The target is a bacterial NADP oxidoreductase: MALGHAQALADKVVVDICNPVDFSTFDSLVTPPGVATATLIAAEAPEARFVKAFNTTFAGTLAGGEVDGQPLDVFIATDDEAARTTVTEFVQSAGLNPVDCGPLRRAVELEAFQFVHMTLQDRLGLNWSSAIKILA

The starting binder is a nanobody (VHH) of 116 residues: QVQLQESGGGLVQAGGSLRLSCVASGRISSISNMVWFRQAPGKERKFVAAIWGGEINYAESVKGRFTISRDNAKNTVHLQMNSLKPEDTAVYYCHSKDFRVDDDYWGKGTQVTVSS

The two are predicted to dock like this:
């Protein structure tokens, strides 16, 4: 929880990259079903400009910036339009593909799908080098 | 035969250090997740530290004192325990989940005893 830092975060863009896995079970996230950790933290620091982004991107894959010859997708969810623009421009400047997911509550689905993506690393032997990408 | 084997437990005075190891063998040797739990006599098993791929997590009671790390070449996860306290006394177990068959594997445990 970042509650003790709420005043220091006012008006700053805060990017939540986390996936709150319950490490005691490896069978769920720590939040109740339908509740994203990002939403709970944002509610405790309402003056911060909260953005969910990069939670679906493994560090090793991000360093290369691509998967299967294509730029990585970075899924972005936020309720703050100025912060959305800031993070989108940052993602573009890094040579990556921003994907606007709409409001911050989409973090529920982003966290859940990345949890599945993490389990697939062991289930399918993907070696933490896979990525989630929209192909259209 | 799937096995997790802990080692490195022992008796140490408060303020001391121990380094636990957990070696995975068999079909789980390639699995990237490993968790340390501990269980004091008459108490429930409690989460201590986990590593899963590049993700690391600690229980608040050990944060800053314990460090989990992985040696992929030896299929071994270590728990470096510094600044040990009497309340760290427990049997320490390593655990791994095999998502291919949704099964859990536990070591037999290693005793850590911290004297005051």
């Amino acid at each position: 929880m970042a509650l003790g830092h709420a005043q220091a975060l006012a008006d700053k863009v805060v990017v939540d990259i986390c996936n709150p896995v319950d490490f005691s079970t490896f069978d769920s996230l720590v939040t109740p079903p339908g509740v994203a950790t990002a939403t709970l933290i944002a509610a405790e620091a309402p003056e911060a400009r909260f953005v969910k982004a990069f939670n679906t991107t493994f560090a090793g894959t991000l360093a290369g910036g691509e998967v299967d010859g294509q730029p990585l997708d970075v899924f972005i969810a936020t309720d703050d339009e100025a912060a959305r623009t800031t993070v989108t421009e940052f993602v573009q400047s890094a040579g990556l593909n921003p994907v606007d997911c709409g409001p911050l509550r989409r973090a529920v689905e982003l966290e859940a799908f990345q949890f599945v993506h993490m389990t697939l690393q062991d289930r399918l032997g993907l070696n933490w080098s896979s990525a989630i990408k929209i192909l259209a | 035969q799937v096995q997790l084997q802990e080692s490195g437990g022992g008796l140490v005075q408060a303020g001391g250090s121990l380094r636990l190891s957990c070696v995975a063998s068999g079909r789980i040797s390639s699995i990237s997740n490993m968790v340390w739990f501990r269980q004091a006599p008459g108490k429930e098993r409690k989460f201590v530290a986990a590593i899963w791929g590049g993700e690391i997590n600690y229980a608040e009671s050990v944060k800053g004192r314990f460090t989990i790390s992985r040696d992929n070449a030896k299929n071994t996860v270590h728990l470096q325990m510094n600044s040990l306290k009497p309340e760290d006394t427990a049997v320490y177990y390593c655990h791994s989940k095999d998502f291919r068959v949704d099964d859990d594997y536990w070591g037999k445990g290693t005793q850590v005893t911290v004297s005051s």

The site joins a target loop, carrying Val21 and Phe23 through Asp27, to a helical surface bearing Phe115, Met118, Thr119, Asp122 and Arg123, with Trp128 on a further loop. It thus offers aromatic and aliphatic surface alongside charged groups.

Numbering is sequential along each chain and follows no antibody scheme, and residues below belong to the nanobody unless assigned to the target. Each candidate is made from the template, the best design so far, and compared with it. All structures and changes in binding are computed predictions, not measurements.

## Candidate 1: positions 53 and 100

The pair p.Gly53Tyr + p.Arg100Tyr replaces a CDR2 glycine that grazes target Trp128 and a CDR3 arginine that rests against target Arg123. Predicted affinity is lower, and the starting design remains the template. No reliable structure of the complex emerges, so the loss cannot be assigned to either tyrosine.

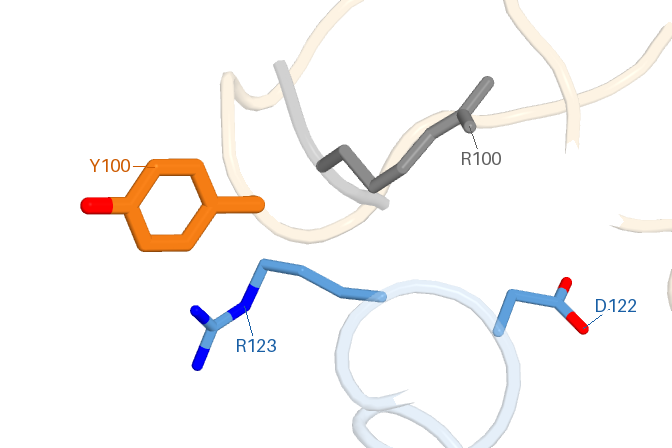
The mutation p.Arg100Tyr, with the old side chain in gray, the new one in orange, and target Asp122 and Arg123 in blue. In every panel, a dashed line is a polar contact in that particular model; the text goes by what most predictions agree on, which may be fewer bonds.

## Candidate 2: position 97

In CDR3, Lys97 lies against target Phe26, and p.Lys97Ile exchanges it for a branched hydrocarbon. Predicted affinity is essentially unchanged, and the mutation is not kept. Ile97 still meets target Phe26, Ala50 now does too, and Asp102 forms a salt bridge with target Arg123. The aliphatic part of lysine is probably what serves this ring, and isoleucine can stand in for it.

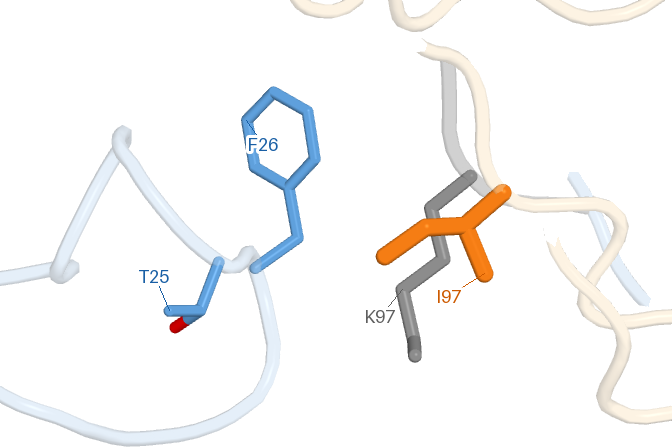
The mutation p.Lys97Ile beside target Thr25 and Phe26.

## Candidate 3: position 53

Gly53, at the edge of target Trp128, changes alone in p.Gly53Ile. By the model, this candidate is less likely to bind, and glycine stays. The complex cannot be placed with confidence. Isoleucine may crowd the site, or the CDR2 turn may need a backbone conformation that glycine adopts more easily.

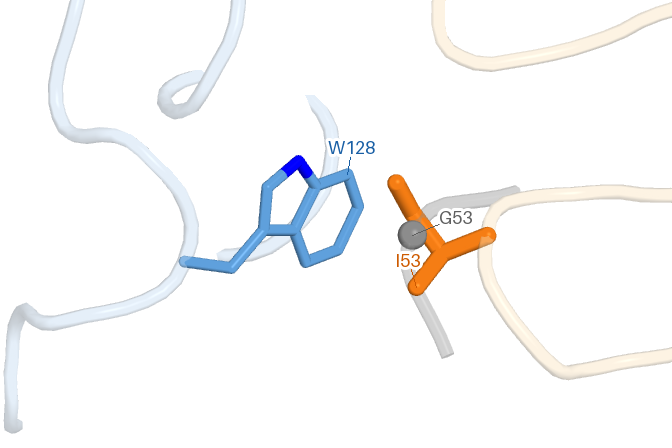
The mutation p.Gly53Ile beside target Trp128.

## Candidate 4: positions 32 and 99

The mutations p.Ser32Ile + p.Phe99Gln alter CDR1 and CDR3. Ser32 hydrogen-bonds to target Asp122 through both backbone and side chain, and touches and hydrogen-bonds to target Trp128. Phe99 contacts target Phe26, Thr119, Asp122 and Arg123, bonding to the last through its backbone.

Predicted affinity falls, and the template stands. No dependable pose is available to explain why, although losing either the hydroxyl or the aromatic ring is a plausible cost.

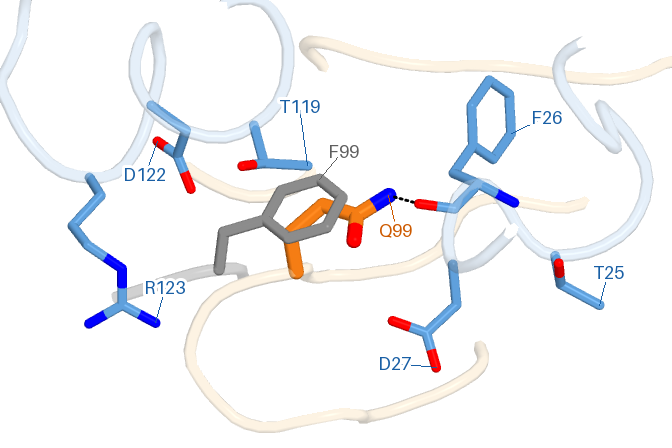
The mutation p.Phe99Gln among target Phe26, Thr119, Asp122 and Arg123.

## Candidate 5: position 52

Trp52 of CDR2 spans target Val21, Phe23, Phe115, Met118, Thr119 and Trp128, and hydrogen-bonds to target Asp122. With p.Trp52Val, the model finds binding less likely, so tryptophan is retained. The new arrangement is uncertain, but valine is presumably too small to bridge the target's loop and helix as the indole does.

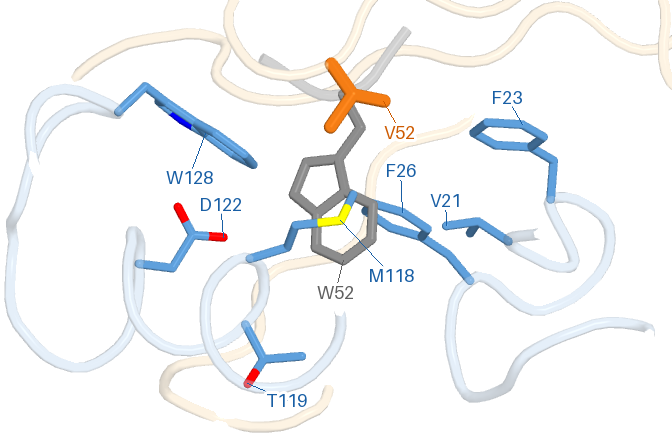
The mutation p.Trp52Val among target Val21, Phe23, Met118, Asp122 and Trp128.

## Candidate 6: position 34

The mutation p.Met34Lys changes a CDR1 residue that has no persistent contact with the target. Predicted affinity is higher, and this candidate becomes the template.

Lys34 makes no lasting contact either. Elsewhere, Glu55 comes against target Met118 and Arg100 against target Asp122, while hydrogen bonds are lost from Ser32 to target Trp128 and from Asn33 and Trp52 to target Asp122. These exchanges do not clearly explain the gain, which may arise indirectly from how the loops are seated.

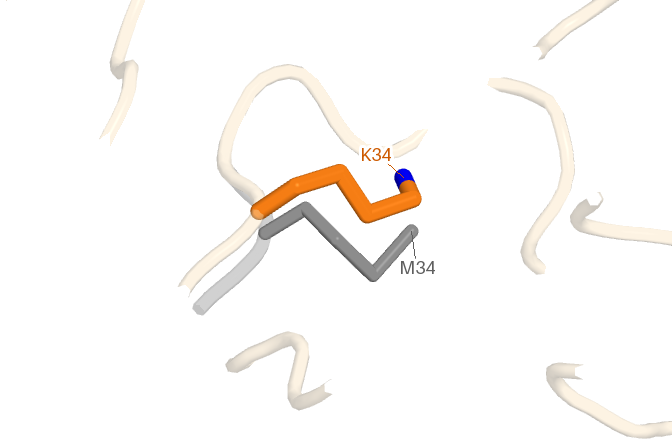
The mutation p.Met34Lys, with no target residue near enough to be drawn.

## Candidate 7: positions 31 and 100

Both residues replaced in p.Ile31Val + p.Arg100Leu lie by target Asp122, which Ile31 only brushes and Arg100 rests against. The candidate is less likely to bind, by the model, and is set aside. Its pose is unresolved. Removing a positive charge beside a carboxylate could be unfavorable, though the shorter side chain at 31 may also contribute.

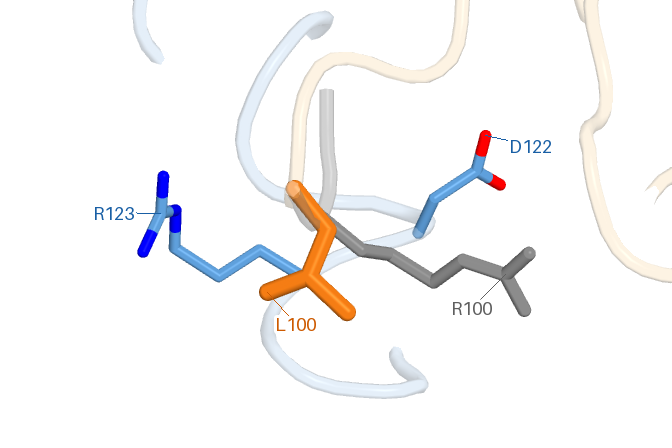
The mutation p.Arg100Leu beside target Asp122 and Arg123.

## Candidate 8: positions 50 and 97

In p.Ala50Arg + p.Lys97Tyr, bulkier side chains replace Ala50, which touches target Phe23, and Lys97, which touches target Phe26. Predicted affinity drops sharply, and neither mutation is kept. The model settles on no clear complex. A long, charged arginine probably fits poorly where a methyl group meets an aromatic ring, but its effect cannot be separated from the tyrosine's.

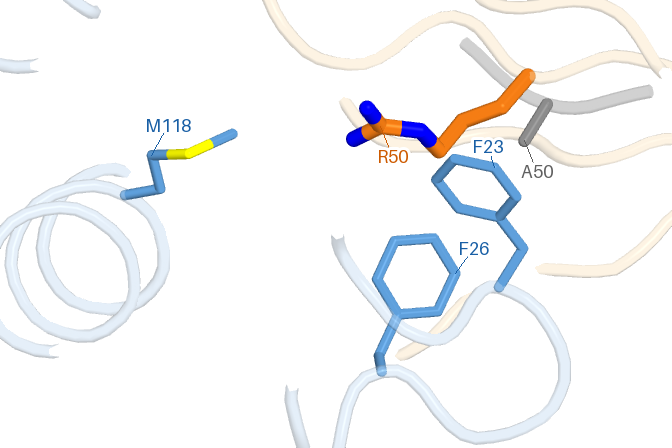
The mutation p.Ala50Arg with target Phe23, Phe26 and Met118.

## Candidate 9: positions 35 and 99

The pair p.Val35Ala + p.Phe99His changes two neighbors of target Phe26. Phe99 also touches target Thr119 and makes a backbone hydrogen bond to target Arg123. The model makes binding more likely, and both mutations enter the template.

Ala35 still touches target Phe26. His99 preserves the contacts with target Thr119 and Arg123 and hydrogen-bonds to the backbone of target Phe26. Phe47 gains target Ser24, Ala50 gains target Phe26, and Glu55 shifts from target Met118 to Phe23. A smaller side chain and a polar ring may together let the target loop settle closer, though neither is tested alone.

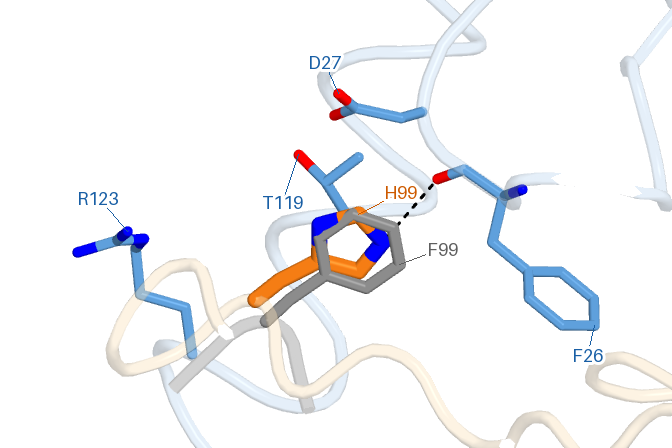
The mutation p.Phe99His among target Phe26, Asp27, Thr119 and Arg123.

## Candidate 10: position 97

Lys97 now lies against both Phe26 and Asp27 of the target, and p.Lys97Ser shortens it. Predicted affinity is lower, so lysine remains. Ser97 reaches target Phe26 but no longer Asp27. Since uncharged isoleucine is tolerated in the starting design, the loss may reflect reduced reach and nonpolar surface as much as the missing charge.

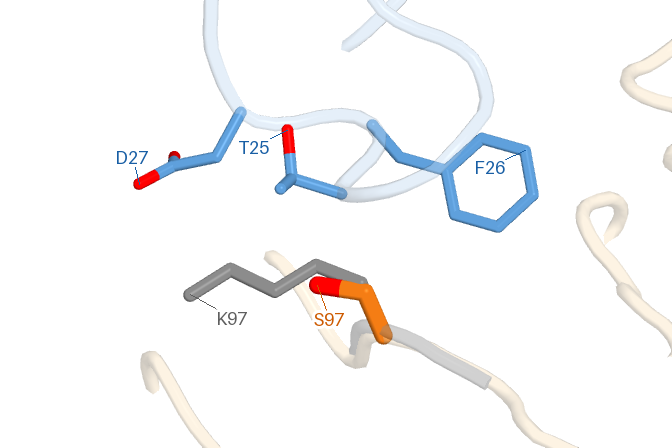
The mutation p.Lys97Ser beside target Thr25, Phe26 and Asp27.

## Candidate 11: positions 31 and 95

The mutations p.Ile31Leu + p.His95Lys replace an isoleucine that skims target Asp122 and a CDR3 histidine that leans on target Phe26. Predicted affinity rises, and both are carried forward.

Leu31 makes fuller contact with target Asp122, and Lys95 hydrogen-bonds to the backbone of target Ser24. His99 adds packing against target Phe26, and Arg100 against target Arg123. Lysine's flexible chain and terminal amine suit an exposed carbonyl, while leucine's different branching may improve the fit, so either could account for the gain.

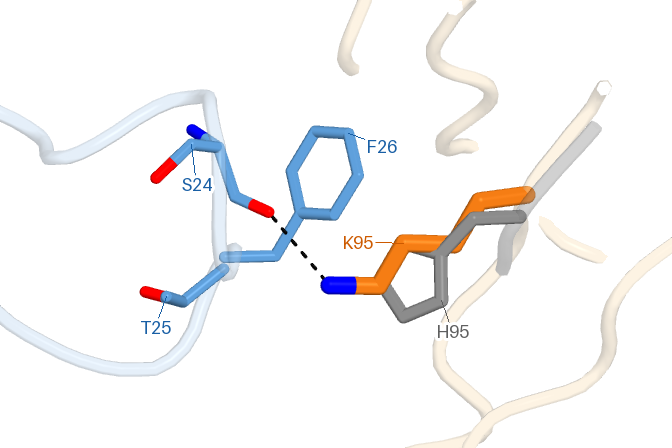
The mutation p.His95Lys beside target Ser24, Thr25 and Phe26.

## Candidate 12: positions 57 and 99

In p.Asn57Ile + p.His99Val, two polar side chains become aliphatic. Asn57 touches target Phe23, while His99 touches target Phe26 and Thr119 and hydrogen-bonds to target Phe26 and Arg123. By the model, binding is far less likely, and the template is unchanged.

Ile57 still meets target Phe23, but Val99 retains only its backbone bond to target Arg123. The lost imidazole interactions are the likelier cause, although the pair does not prove it.

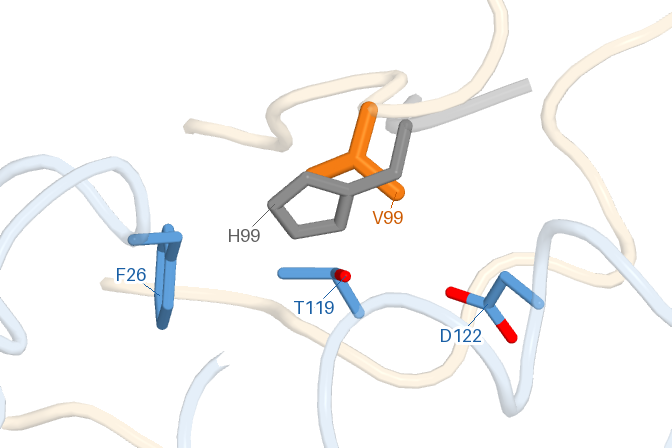
The mutation p.His99Val with target Phe26, Thr119 and Asp122.

## Candidate 13: positions 51 and 53

The CDR2 pair p.Ile51Thr + p.Gly53Met alters marginal contacts, those of Ile51 with target Phe26 and Gly53 with target Trp128. Predicted affinity is much lower, and the pair is dropped.

Met53 rests on target Trp128, Thr51 grazes target Phe23 and Phe26, and Lys97 gains a salt bridge to target Asp27. These contacts do not explain the loss. The cost may lie within CDR2 itself, consistent with the other replacements of Gly53.

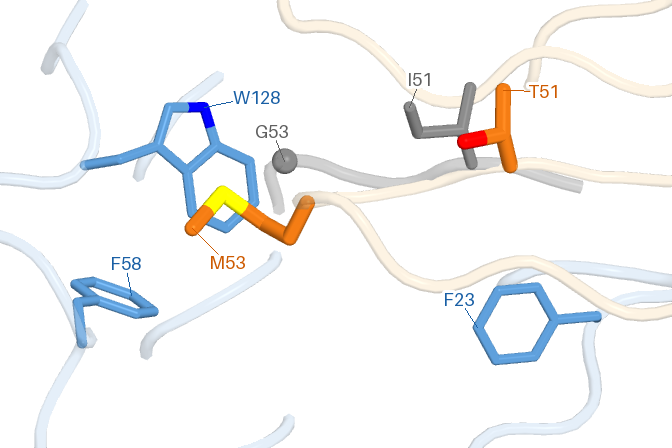
The mutations p.Ile51Thr + p.Gly53Met with target Phe23, Phe58 and Trp128.

## Candidate 14: positions 52 and 57

The mutations p.Trp52Phe + p.Asn57Pro change two partners of target Phe23, of which Trp52 also covers target Val21, Phe26, Phe115, Met118, Thr119 and Trp128. A large fall in predicted affinity leaves the template in place.

Pro57 keeps its contact, but Phe52 misses target Phe115 and Thr119. Target Asp122 loses Leu31 and its bonds to Ser32, bonds instead to Asn33 and His99, and comes near the like charge of Asp98. The smaller ring, the rigid proline or both appear to unsettle the fit against the helix.

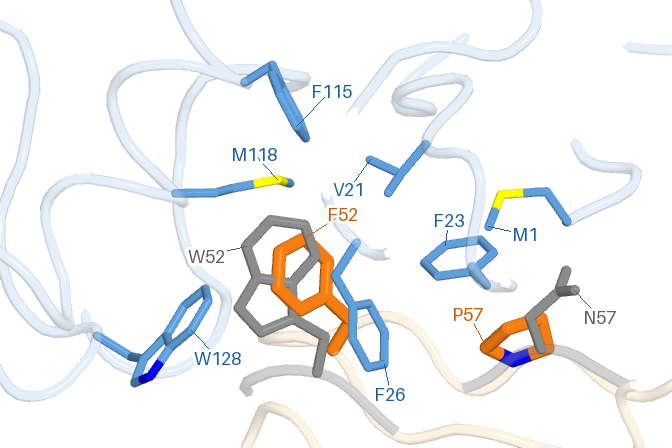
The mutations p.Trp52Phe + p.Asn57Pro among target Val21, Phe23, Phe26, Phe115, Met118 and Trp128.

## Candidate 15: position 97

The mutation p.Lys97Asp reverses the charge of a side chain lying against target Phe26 and Asp27. The model rates this candidate much less likely to bind, and lysine is kept. No trustworthy pose results, but a short carboxylate would be expected both to give up nonpolar contact and to repel target Asp27.

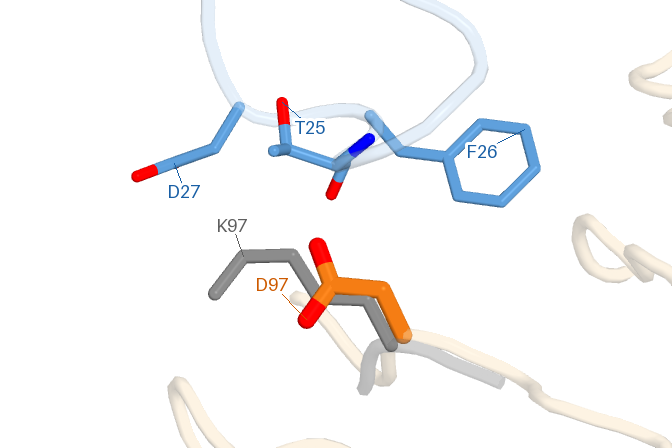
The mutation p.Lys97Asp beside target Thr25, Phe26 and Asp27.

## Candidate 16: positions 50 and 102

In p.Ala50Arg + p.Asp102Gly, the outgoing alanine touches target Phe23 and Phe26, and the aspartate sits near the like charge of target Asp27. Predicted affinity is far lower, and neither mutation is adopted. The geometry is undetermined, but any relief of repulsion seems outweighed. Arg50, shared with candidate 8, is the natural suspect, although glycine could also loosen CDR3.

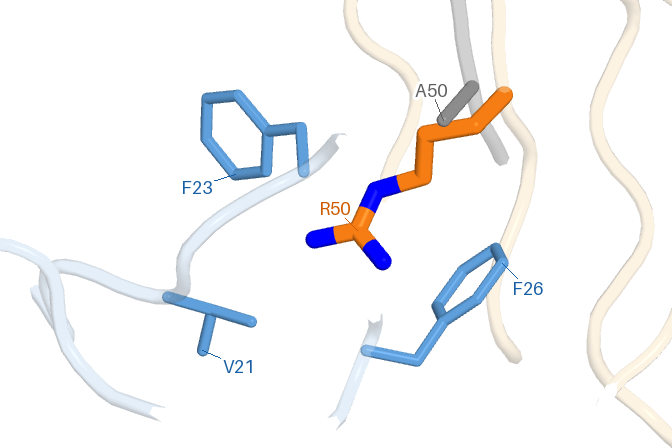
The mutation p.Ala50Arg with target Val21, Phe23 and Phe26.

## Candidate 17: positions 33 and 95

The pair p.Asn33Gly + p.Lys95Thr trims Asn33, which touches target Phe26, and Lys95, which bonds to the backbone of target Ser24. Binding is less likely, by the model, and the template holds.

Gly33 scarcely reaches target Phe26, and Thr95 has no stable contact. Ser32 loses target Asp122 and Trp128, while Leu31 picks up target Gln121, Gly125 and Asn127. CDR1 appears to slip, and threonine is probably too short to replace the lysine's bond.

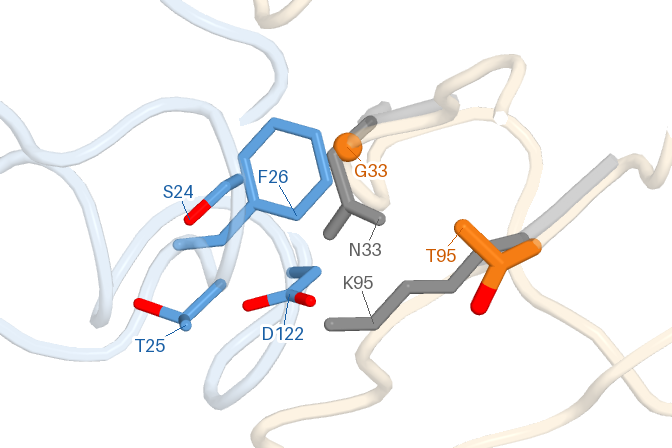
The mutations p.Asn33Gly + p.Lys95Thr with target Ser24, Thr25, Phe26 and Asp122.

## The resulting design

The best design overall is candidate 11: QVQLQESGGGLVQAGGSLRLSCVASGRISSLSNKAWFRQAPGKERKFVAAIWGGEINYAESVKGRFTISRDNAKNTVHLQMNSLKPEDTAVYYCKSKDHRVDDDYWGKGTQVTVSS

It carries p.Ile31Leu + p.Met34Lys + p.Val35Ala + p.His95Lys + p.Phe99His. Its predicted affinity is much higher than that of the starting design, and its interface is modelled with confidence.

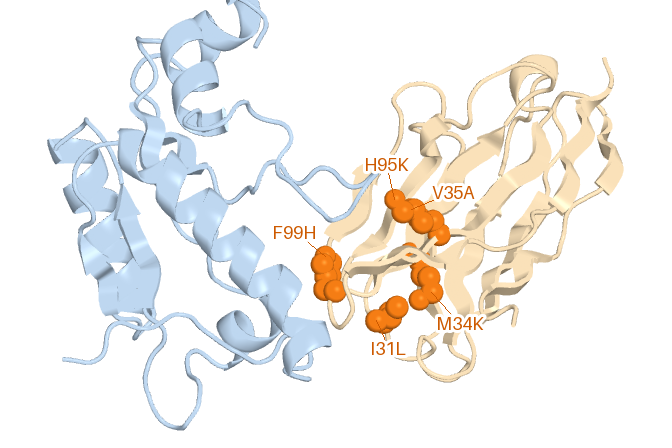
The whole final complex, with the target in pale blue, the binder in pale orange, and side chains that differ from the start as orange spheres.

The predictions favor a broad aromatic side chain at 52, where tryptophan links the target's loop and helix, and small residues at 35 and 50 against target Phe26. Framework Phe37 and Phe47, with Asn33, Glu55 and Asn57, further enclose that loop. Around this core they favor polar partners: Lys95 and His99 for the backbone of target Ser24 and Phe26, and Ser32 for target Asp122, flanked by Leu31 and Arg100. Position 97 appears to need aliphatic bulk, and Lys34 helps without steady contact. Several of these preferences rest only on paired mutations.

The predictions disfavor shrinking Trp52, replacing Gly53, and placing a short or acidic residue at 97. Less certainly, they argue against arginine at 50 and against losing the ring at 99. Extra contacts alone do not ensure higher predicted affinity, and preserving the shape of the binding loops seems to matter as well.